The target was the F5/8 type C domain-containing protein from Nematostella vectensis.

Target sequence: MPAYNARLNNDKAWAAGNRQNQFLQVDFGRQAAVVKIATQGHPKWALQQWVRSYTLSSSEDGQVWRDHVAASGETVFQGNTNPNGIVTNTVSPPLEGRYVRINTKKFSNFIAMRIELYGCFTVQ

Starting binder sequence: QSKKRQPITLEIPEPAKGETKYKVTFPDGSERIITLKANASDSPRQTLVARDANGNELPVEKL

Co-folded model of the target and the binder:
Amino acid sequence: MPAYNARLNNDKAWAAGNRQNQFLQVDFGRQAAVVKIATQGHPKWALQQWVRSYTLSSSEDGQVWRDHVAASGETVFQGNTNPNGIVTNTVSPPLEGRYVRINTKKFSNFIAMRIELYGCFTVQ
Amino acid sequence: QSKKRQPITLEIPEPAKGETKYKVTFPDGSERIITLKANASDSPRQTLVARDANGNELPVEKL
Repeated sequence: MPAYNARLNNDKAWAAGNRQNQFLQVDFGRQAAVVKIATQGHPKWALQQWVRSYTLSSSEDGQVWRDHVAASGETVFQGNTNPNGIVTNTVSPPLEGRYVRINTKKFSNFIAMRIELYGCFTVQ
Repeated sequence: QSKKRQPITLEIPEPAKGETKYKVTFPDGSERIITLKANASDSPRQTLVARDANGNELPVEKL
């Protein structure tokens, strides 16, 4: 998954509307499996904004949500520790659903992140 | 049969507040509506970028 991650080193980031219960939701339009996620903080170094941890959840209908749980039992992914470092997390087992959410938890200064999702459509 | 997994990378733009819909044409010719939903403080100037396994951009139309 090499050079085409260049978007993460660009000048665009999600900056949430506030600091409480913020998530980014993606509706894939059909069943999908998220297998990897890569994140960066806000590209504007002076802001010193990044998400330090997050959880993932999925849904089939956009209403009933299940948290991703790793084989270890862990639900929290460790995110960024600085503005520009890329942190990649393997999602195992894959997070399956039509809808997924990246649910921010801990952050530095404000909730801002650059995000790439790696998804696969499930075999029948 | 065996052509069941299509690896797609989504580079998430700065999302608009609320919902934004994009029509993405996958390598097999199929089309899907991908919807981003977020609370955001800024308005985006970019669109969703989707790439196939080789890093090539897929057609995306903001709806």

Every structure and outcome described here reflects how a computer model saw the interface, and none was measured in a laboratory.

The first mutant combined I8->V and A40->K, and it was predicted to diminish binding. Valine preserved the strand's backbone hydrogen bond to target G119 and its contact with target F121, while lysine, like the alanine before it, only grazed the target around W14. Elsewhere, the salt bridge from binder E11 to target R7 disappeared, as did the hydrogen bond from binder N39 to target W14. Neither change could be blamed separately, and the starting sequence remained the working design.

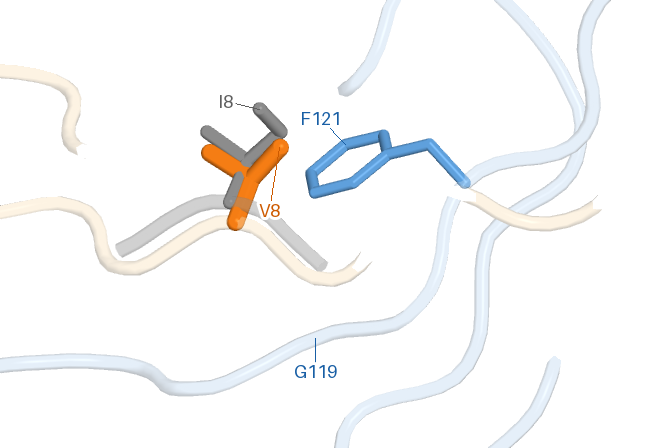
I8->V beside target G119 and F121, with the old side chain in gray, the new one in orange and target residues in blue. Throughout, dashed lines are the polar contacts of just the one model drawn; the text goes by what most predictions agree on, which may be fewer bonds.

With I8->D and E11->Q, predicted affinity decreased. Aspartate lost isoleucine's backbone bond to target G119 and hardly reached target F121, plausibly because a short, charged side chain suits that aromatic surface poorly. Glutamine escaped the like charge of target E116 and hydrogen-bonded to target N10, but gave up the salt bridge with target R7. Both changes were discarded.

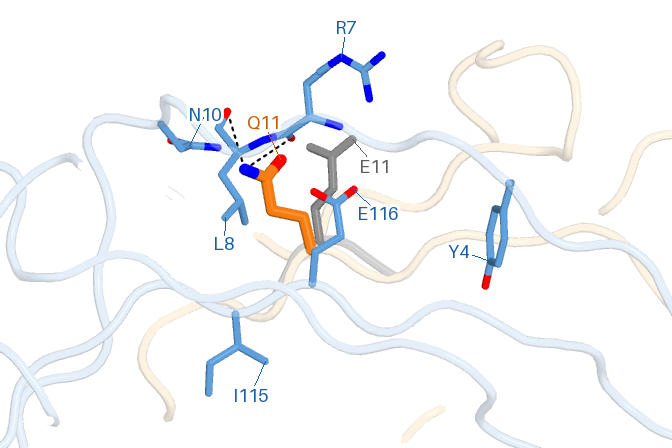
E11->Q near target R7, N10 and E116.

The pairing of T9->V and P15->I was predicted to boost binding. On the binder's first strand, threonine had rested against target E116 and Y118, whereas valine touched target P2, Y4 and Y118. Replacing a hydroxyl with a methyl group may have suited those rings. In the following loop, isoleucine met target W14 and L24 just as proline had, and farther away binder A53 gained a backbone bond to target A3. The changes shared the credit, and both entered the working design.

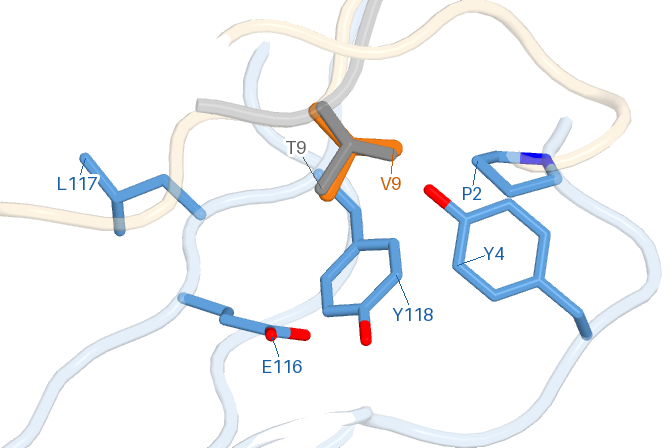
T9->V among target P2, Y4, E116 and Y118.

Predicted affinity decreased sharply for I8->V with R51->D. Valine again kept the contacts with target G119 and F121. On the binder's fourth strand, aspartate turned an apparent repulsion from target R7 into a salt bridge, but lost the contact that the longer arginine had made with target Y4. Binder I15 also parted from target W14. An attractive new charge pair was evidently not enough, and the working design stayed as it was.

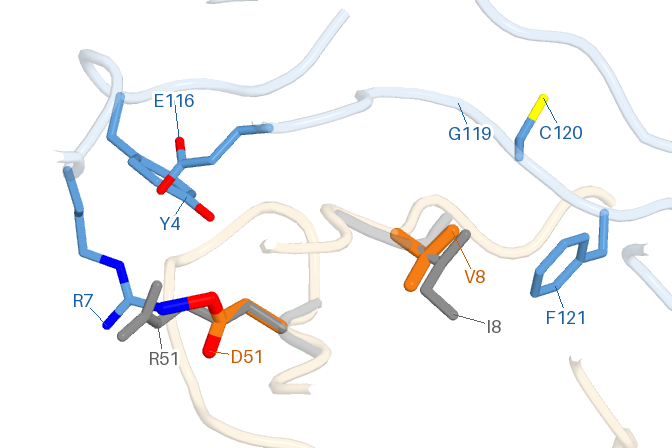
I8->V and R51->D, shown with target Y4, R7, G119 and F121.

A mutant carrying I8->R and E14->S was predicted to diminish binding. Arginine maintained the bond to target G119 and lay against target F121, as its long hydrocarbon stem allows. Serine in the loop scarcely reached target K12, which glutamate had contacted. The binder also lost the backbone bond from its Q6 to target F121 and the contact from its I15 to target W14. These scattered losses may explain the result, and neither change was kept.

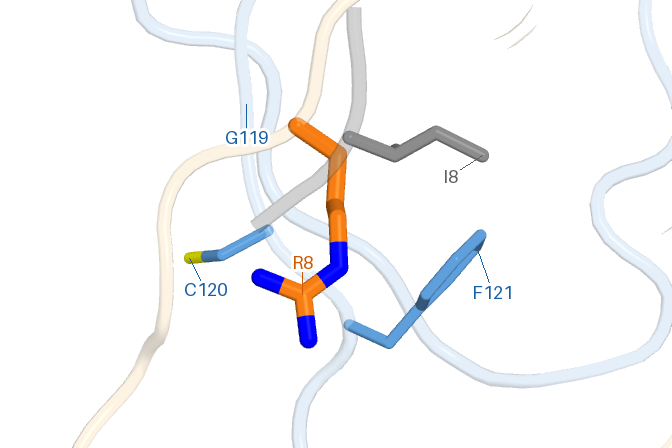
I8->R alongside target G119, C120 and F121.

When I15->F was combined with S41->A, predicted affinity decreased. Isoleucine had nestled against target W14 and L24, and serine had hydrogen-bonded to the backbone of target A15, but neither replacement held a consistent contact. The phenyl ring may have been too bulky, and alanine had no hydroxyl to offer. Binder N39 also lost its bonds to target W14 and G17. The mutant was set aside.

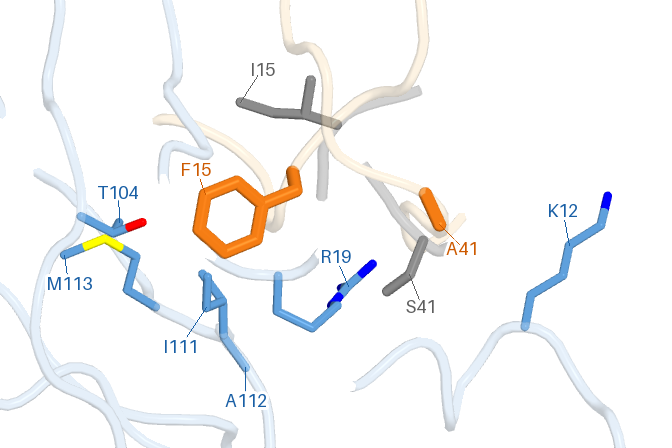
I15->F and S41->A near target K12, R19 and M113, with the old binder overlaid on the new pose.

On its own, L10->R was predicted to diminish binding greatly. Leucine had fitted against target F28 while its backbone paired with target L117. Arginine did neither, merely brushing target I115, and the binder moved, losing the backbone bonds from its Q6 to target F121 and its I8 to target G119. A long, charged side chain probably could not occupy this nonpolar site, which would have unsettled the whole strand. L10 was retained.

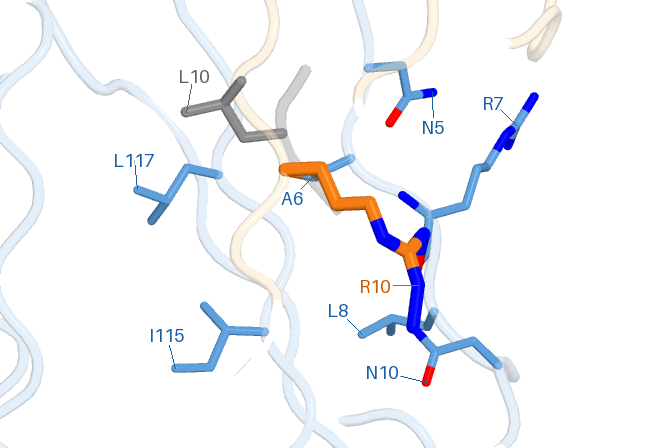
L10->R with target R7, N10, I115 and L117.

E14->L together with R51->S brought a large decrease in predicted affinity. The binder settled in a different position, with leucine against target H42 in place of glutamate's partner, target K12. Serine had no lasting contact where arginine had touched target Y4 and R7. Both mutants that shortened R51 had now fared much worse, hinting that its reach mattered, although each carried another change. This pair was dropped.

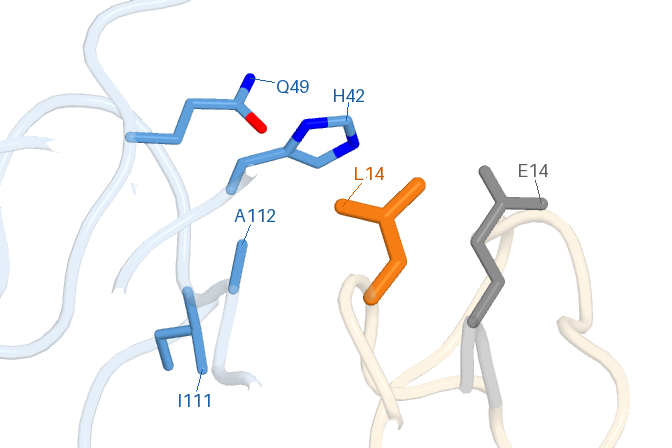
E14->L near target H42, Q49 and I111, with the old binder superimposed on the new pose.

V9->I and A40->P were jointly predicted to diminish binding by a wide margin. Although larger than valine, isoleucine retained only target Y118 and lost target P2 and Y4. Proline drew closer to target G17 and Q22 than alanine had, but nearby binder K37 and A38 came away from target Q25 and L24. The rigid proline may have tugged on the adjoining strand, or isoleucine may have fitted less well. The working design kept V9 and A40.

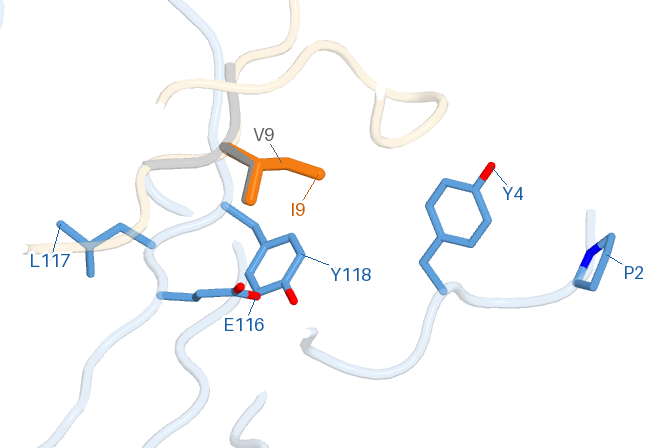
V9->I beside target P2, Y4 and Y118.

Predicted affinity was about unchanged by I8->F with T35->A. Phenylalanine preserved the bond to target G119 and spread beyond target F121 to F28, A32 and C120, though binder I34 lost its own contact with target F121. On the third strand, alanine paired with target D27 as threonine had, since that bond needed only the backbone. The broader contact gave no net advantage, so neither change was adopted.

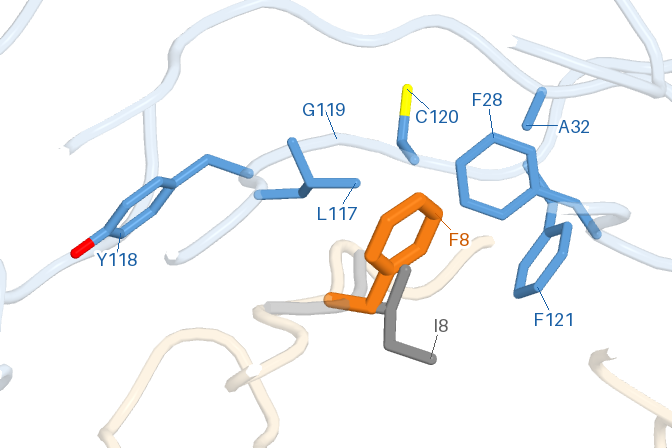
I8->F among target F28, A32, C120 and F121.

For V9->L with N39->L, predicted affinity decreased steeply. The model could not place this binder reliably, so no new contacts could be interpreted. Valine had touched target P2, Y4 and Y118, and asparagine had hydrogen-bonded to target W14, G17 and Q22. Leucine lacks asparagine's polar amide and is less suited to strands than valine, so either change could have been responsible. Both were rejected.

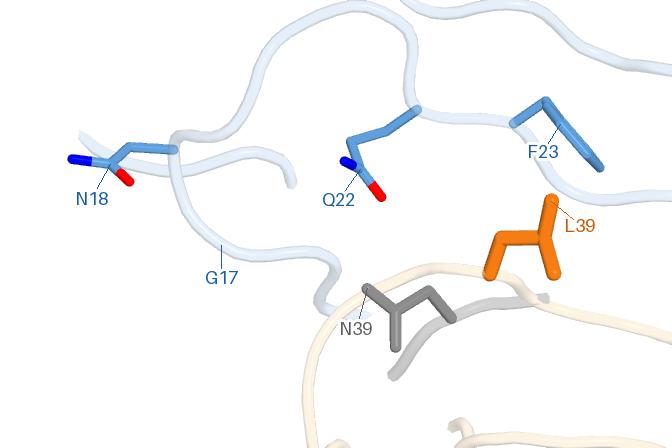
N39->L, shown with target G17, N18, Q22 and F23.

The combination of Q6->E and I15->P left predicted binding essentially level. Glutamate kept the backbone bond to target F121 while losing glutamine's snug contact with it. The restored proline touched target W14 and L24, as isoleucine had. This suggested that the earlier gain owed more to T9->V than to P15->I, though the accompanying Q6->E left that uncertain. The working design was unchanged.

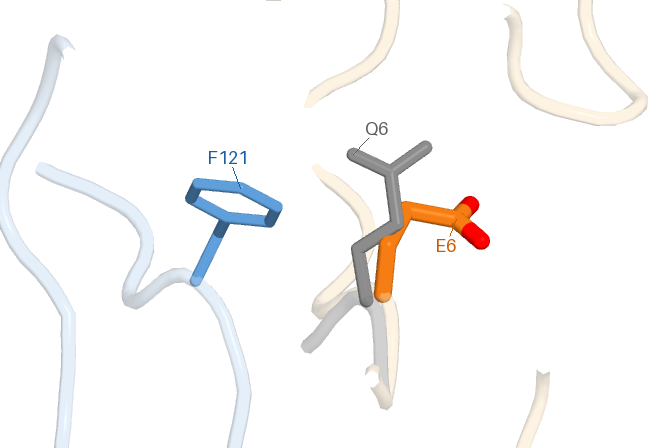
Q6->E next to target F121.

E14->R alone had little effect on predicted affinity. Arginine lay against target K12 just as glutamate had, despite the reversed charge, while binder N39 exchanged its bonds to target W14 and G17 for bonds to target F23. Length may therefore have mattered more than charge here, which would fit the loss of target K12 by the shorter serine and leucine. E14 stayed.

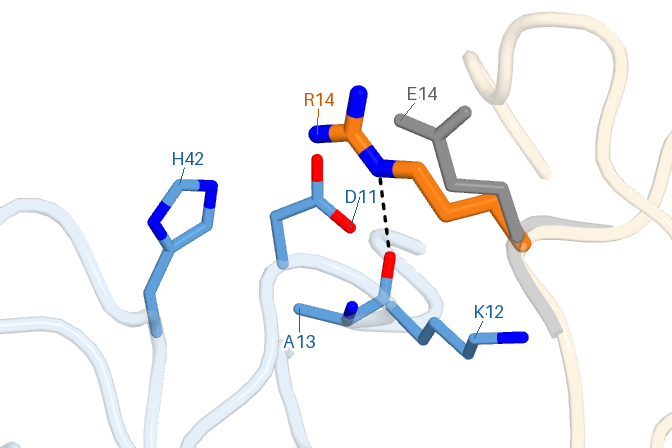
E14->R near target D11, K12 and A13.

Trimming the loop with I15->V made no appreciable difference to predicted binding. Valine contacted target W14 and L24, like isoleucine and proline, so this patch appeared to accept several compact nonpolar side chains. The working design kept I15.

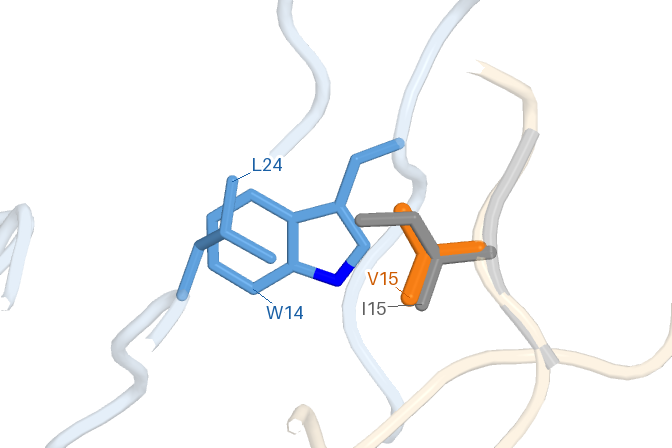
I15->V against target W14 and L24.

The mutant with L10->I and T35->Y was predicted to diminish binding severely. No dependable arrangement of the complex emerged. Leucine had contacted target F28 and paired with target L117, while threonine had paired with target D27, so the changes struck two separate binder strands. Isoleucine's different branching or tyrosine's bulk could have disrupted those pairings, but the effects could not be separated. Neither was carried forward.

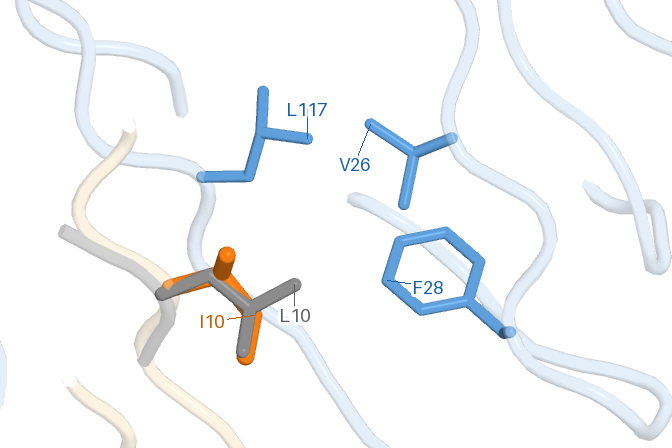
L10->I with target V26, F28 and L117.

With P7->Q alone, predicted affinity increased. Proline had only skimmed target G119 and C120, whereas glutamine rested against C120. Proline restricts the backbone and lacks an amide hydrogen, so removing it may have let the first strand lie more naturally along the target. Farther along, binder P13 gained a backbone bond to target A13 and binder I34 met target F28, although binder I12 and A38 lost contact with target I115 and L24. Q7 joined the working design.

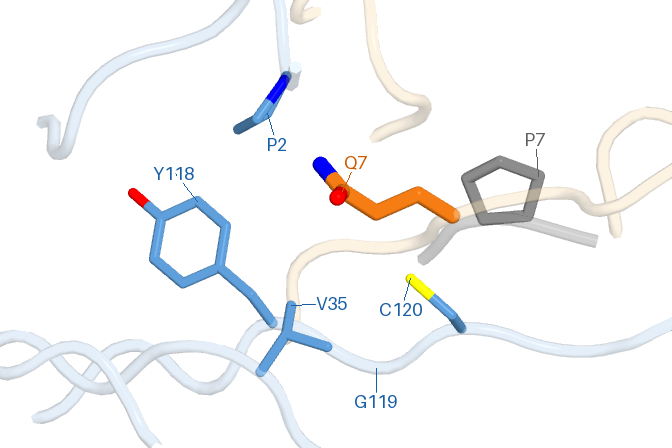
P7->Q near target Y118, G119 and C120.

P13->K with R45->Y was predicted to boost binding. Proline had formed a backbone bond with target A13, while lysine bonded to the backbone of target W14 and lay against target R114. Since lysine and arginine are both positive, any benefit there more likely came from backbone freedom and side-chain packing than from charge. Neither arginine nor tyrosine at binder position 45 touched the target consistently, so contacts could not reveal that change's contribution. Both were taken into the working design.

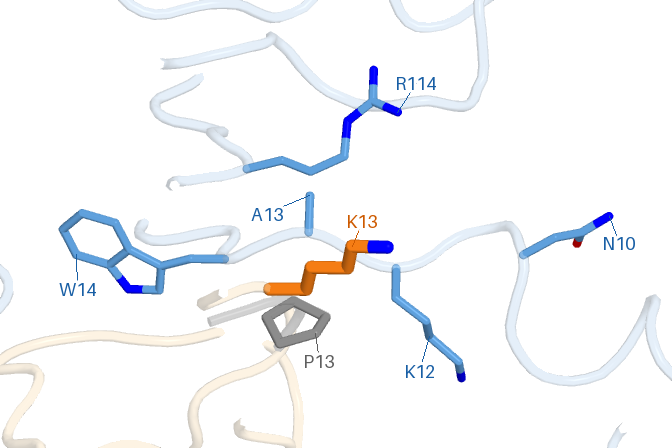
P13->K beside target A13, W14 and R114.

Introducing L36->I and N39->F caused a marked decrease in predicted affinity. Isoleucine kept leucine's contact with target V26 and added target L24, though binder I34 lost target F28. Asparagine had been hydrogen-bonding to target Q22 and the backbones of target N21 and F23, and phenylalanine merely leaned on F23. Losing that polar network was the likelier cause, consistent with the earlier N39->L mutant, but neither change at position 39 was tested alone. This pair was not kept.

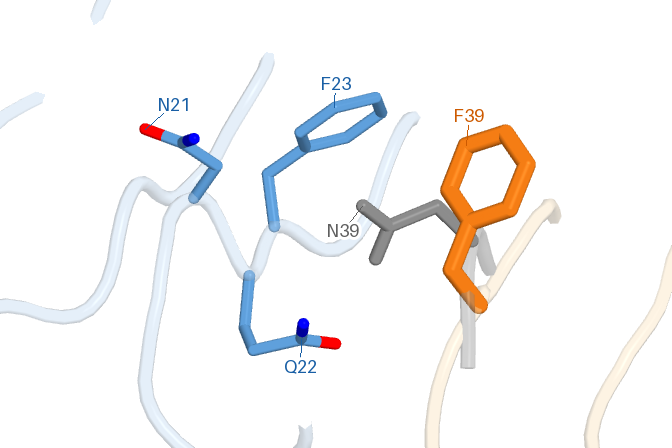
N39->F with target N21, Q22 and F23.

The best design overall carried P7->Q, T9->V, P13->K, P15->I and R45->Y. Its interface was modelled with confidence, and its predicted affinity was far higher than that of the starting binder.

Final binder sequence: QSKKRQQIVLEIKEIAKGETKYKVTFPDGSERIITLKANASDSPYQTLVARDANGNELPVEKL

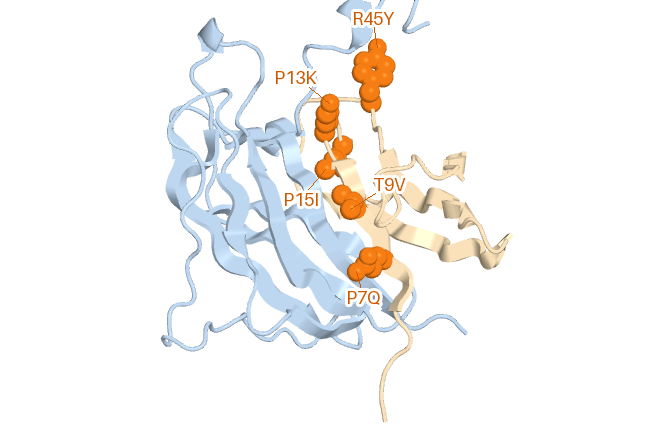
The whole final complex, with the target in pale blue, the binder in pale orange and side chains that differ from the start as orange spheres.

The predictions favored a binder that paired its backbone with the target along two stretches. Binder Q6, I8, L10 and I12 bonded to target F121, G119, L117 and I115, while binder T35 and K37 bonded to target D27 and Q25. Nonpolar side chains accompanied these pairings, with binder L10 and I34 against target F28, I12 against target L24, and L36 against target V26.

On the binder's first strand, the predictions favored leucine at position 10, isoleucine or phenylalanine at position 8 beside target F121, and valine at position 9 beside target Y118. Glutamine was preferred to proline at position 7, and lysine replaced proline at position 13 as part of an improved pair. Position 14 accepted a long side chain of either charge, and position 15 a compact nonpolar one against target W14 and L24. Asparagine at position 39 supplied hydrogen bonds around target Q22, and arginine appeared worth keeping at position 51.

The clearest thing to avoid was arginine at binder position 10. With less certainty, because they came in pairs, the predictions also disfavored charged side chains at position 8, a bulky ring at position 15, nonpolar replacements for N39 and short replacements for R51. A new salt bridge or a broader contact did not by itself raise predicted affinity, and the favored designs were ones that kept both stretches of backbone pairing intact.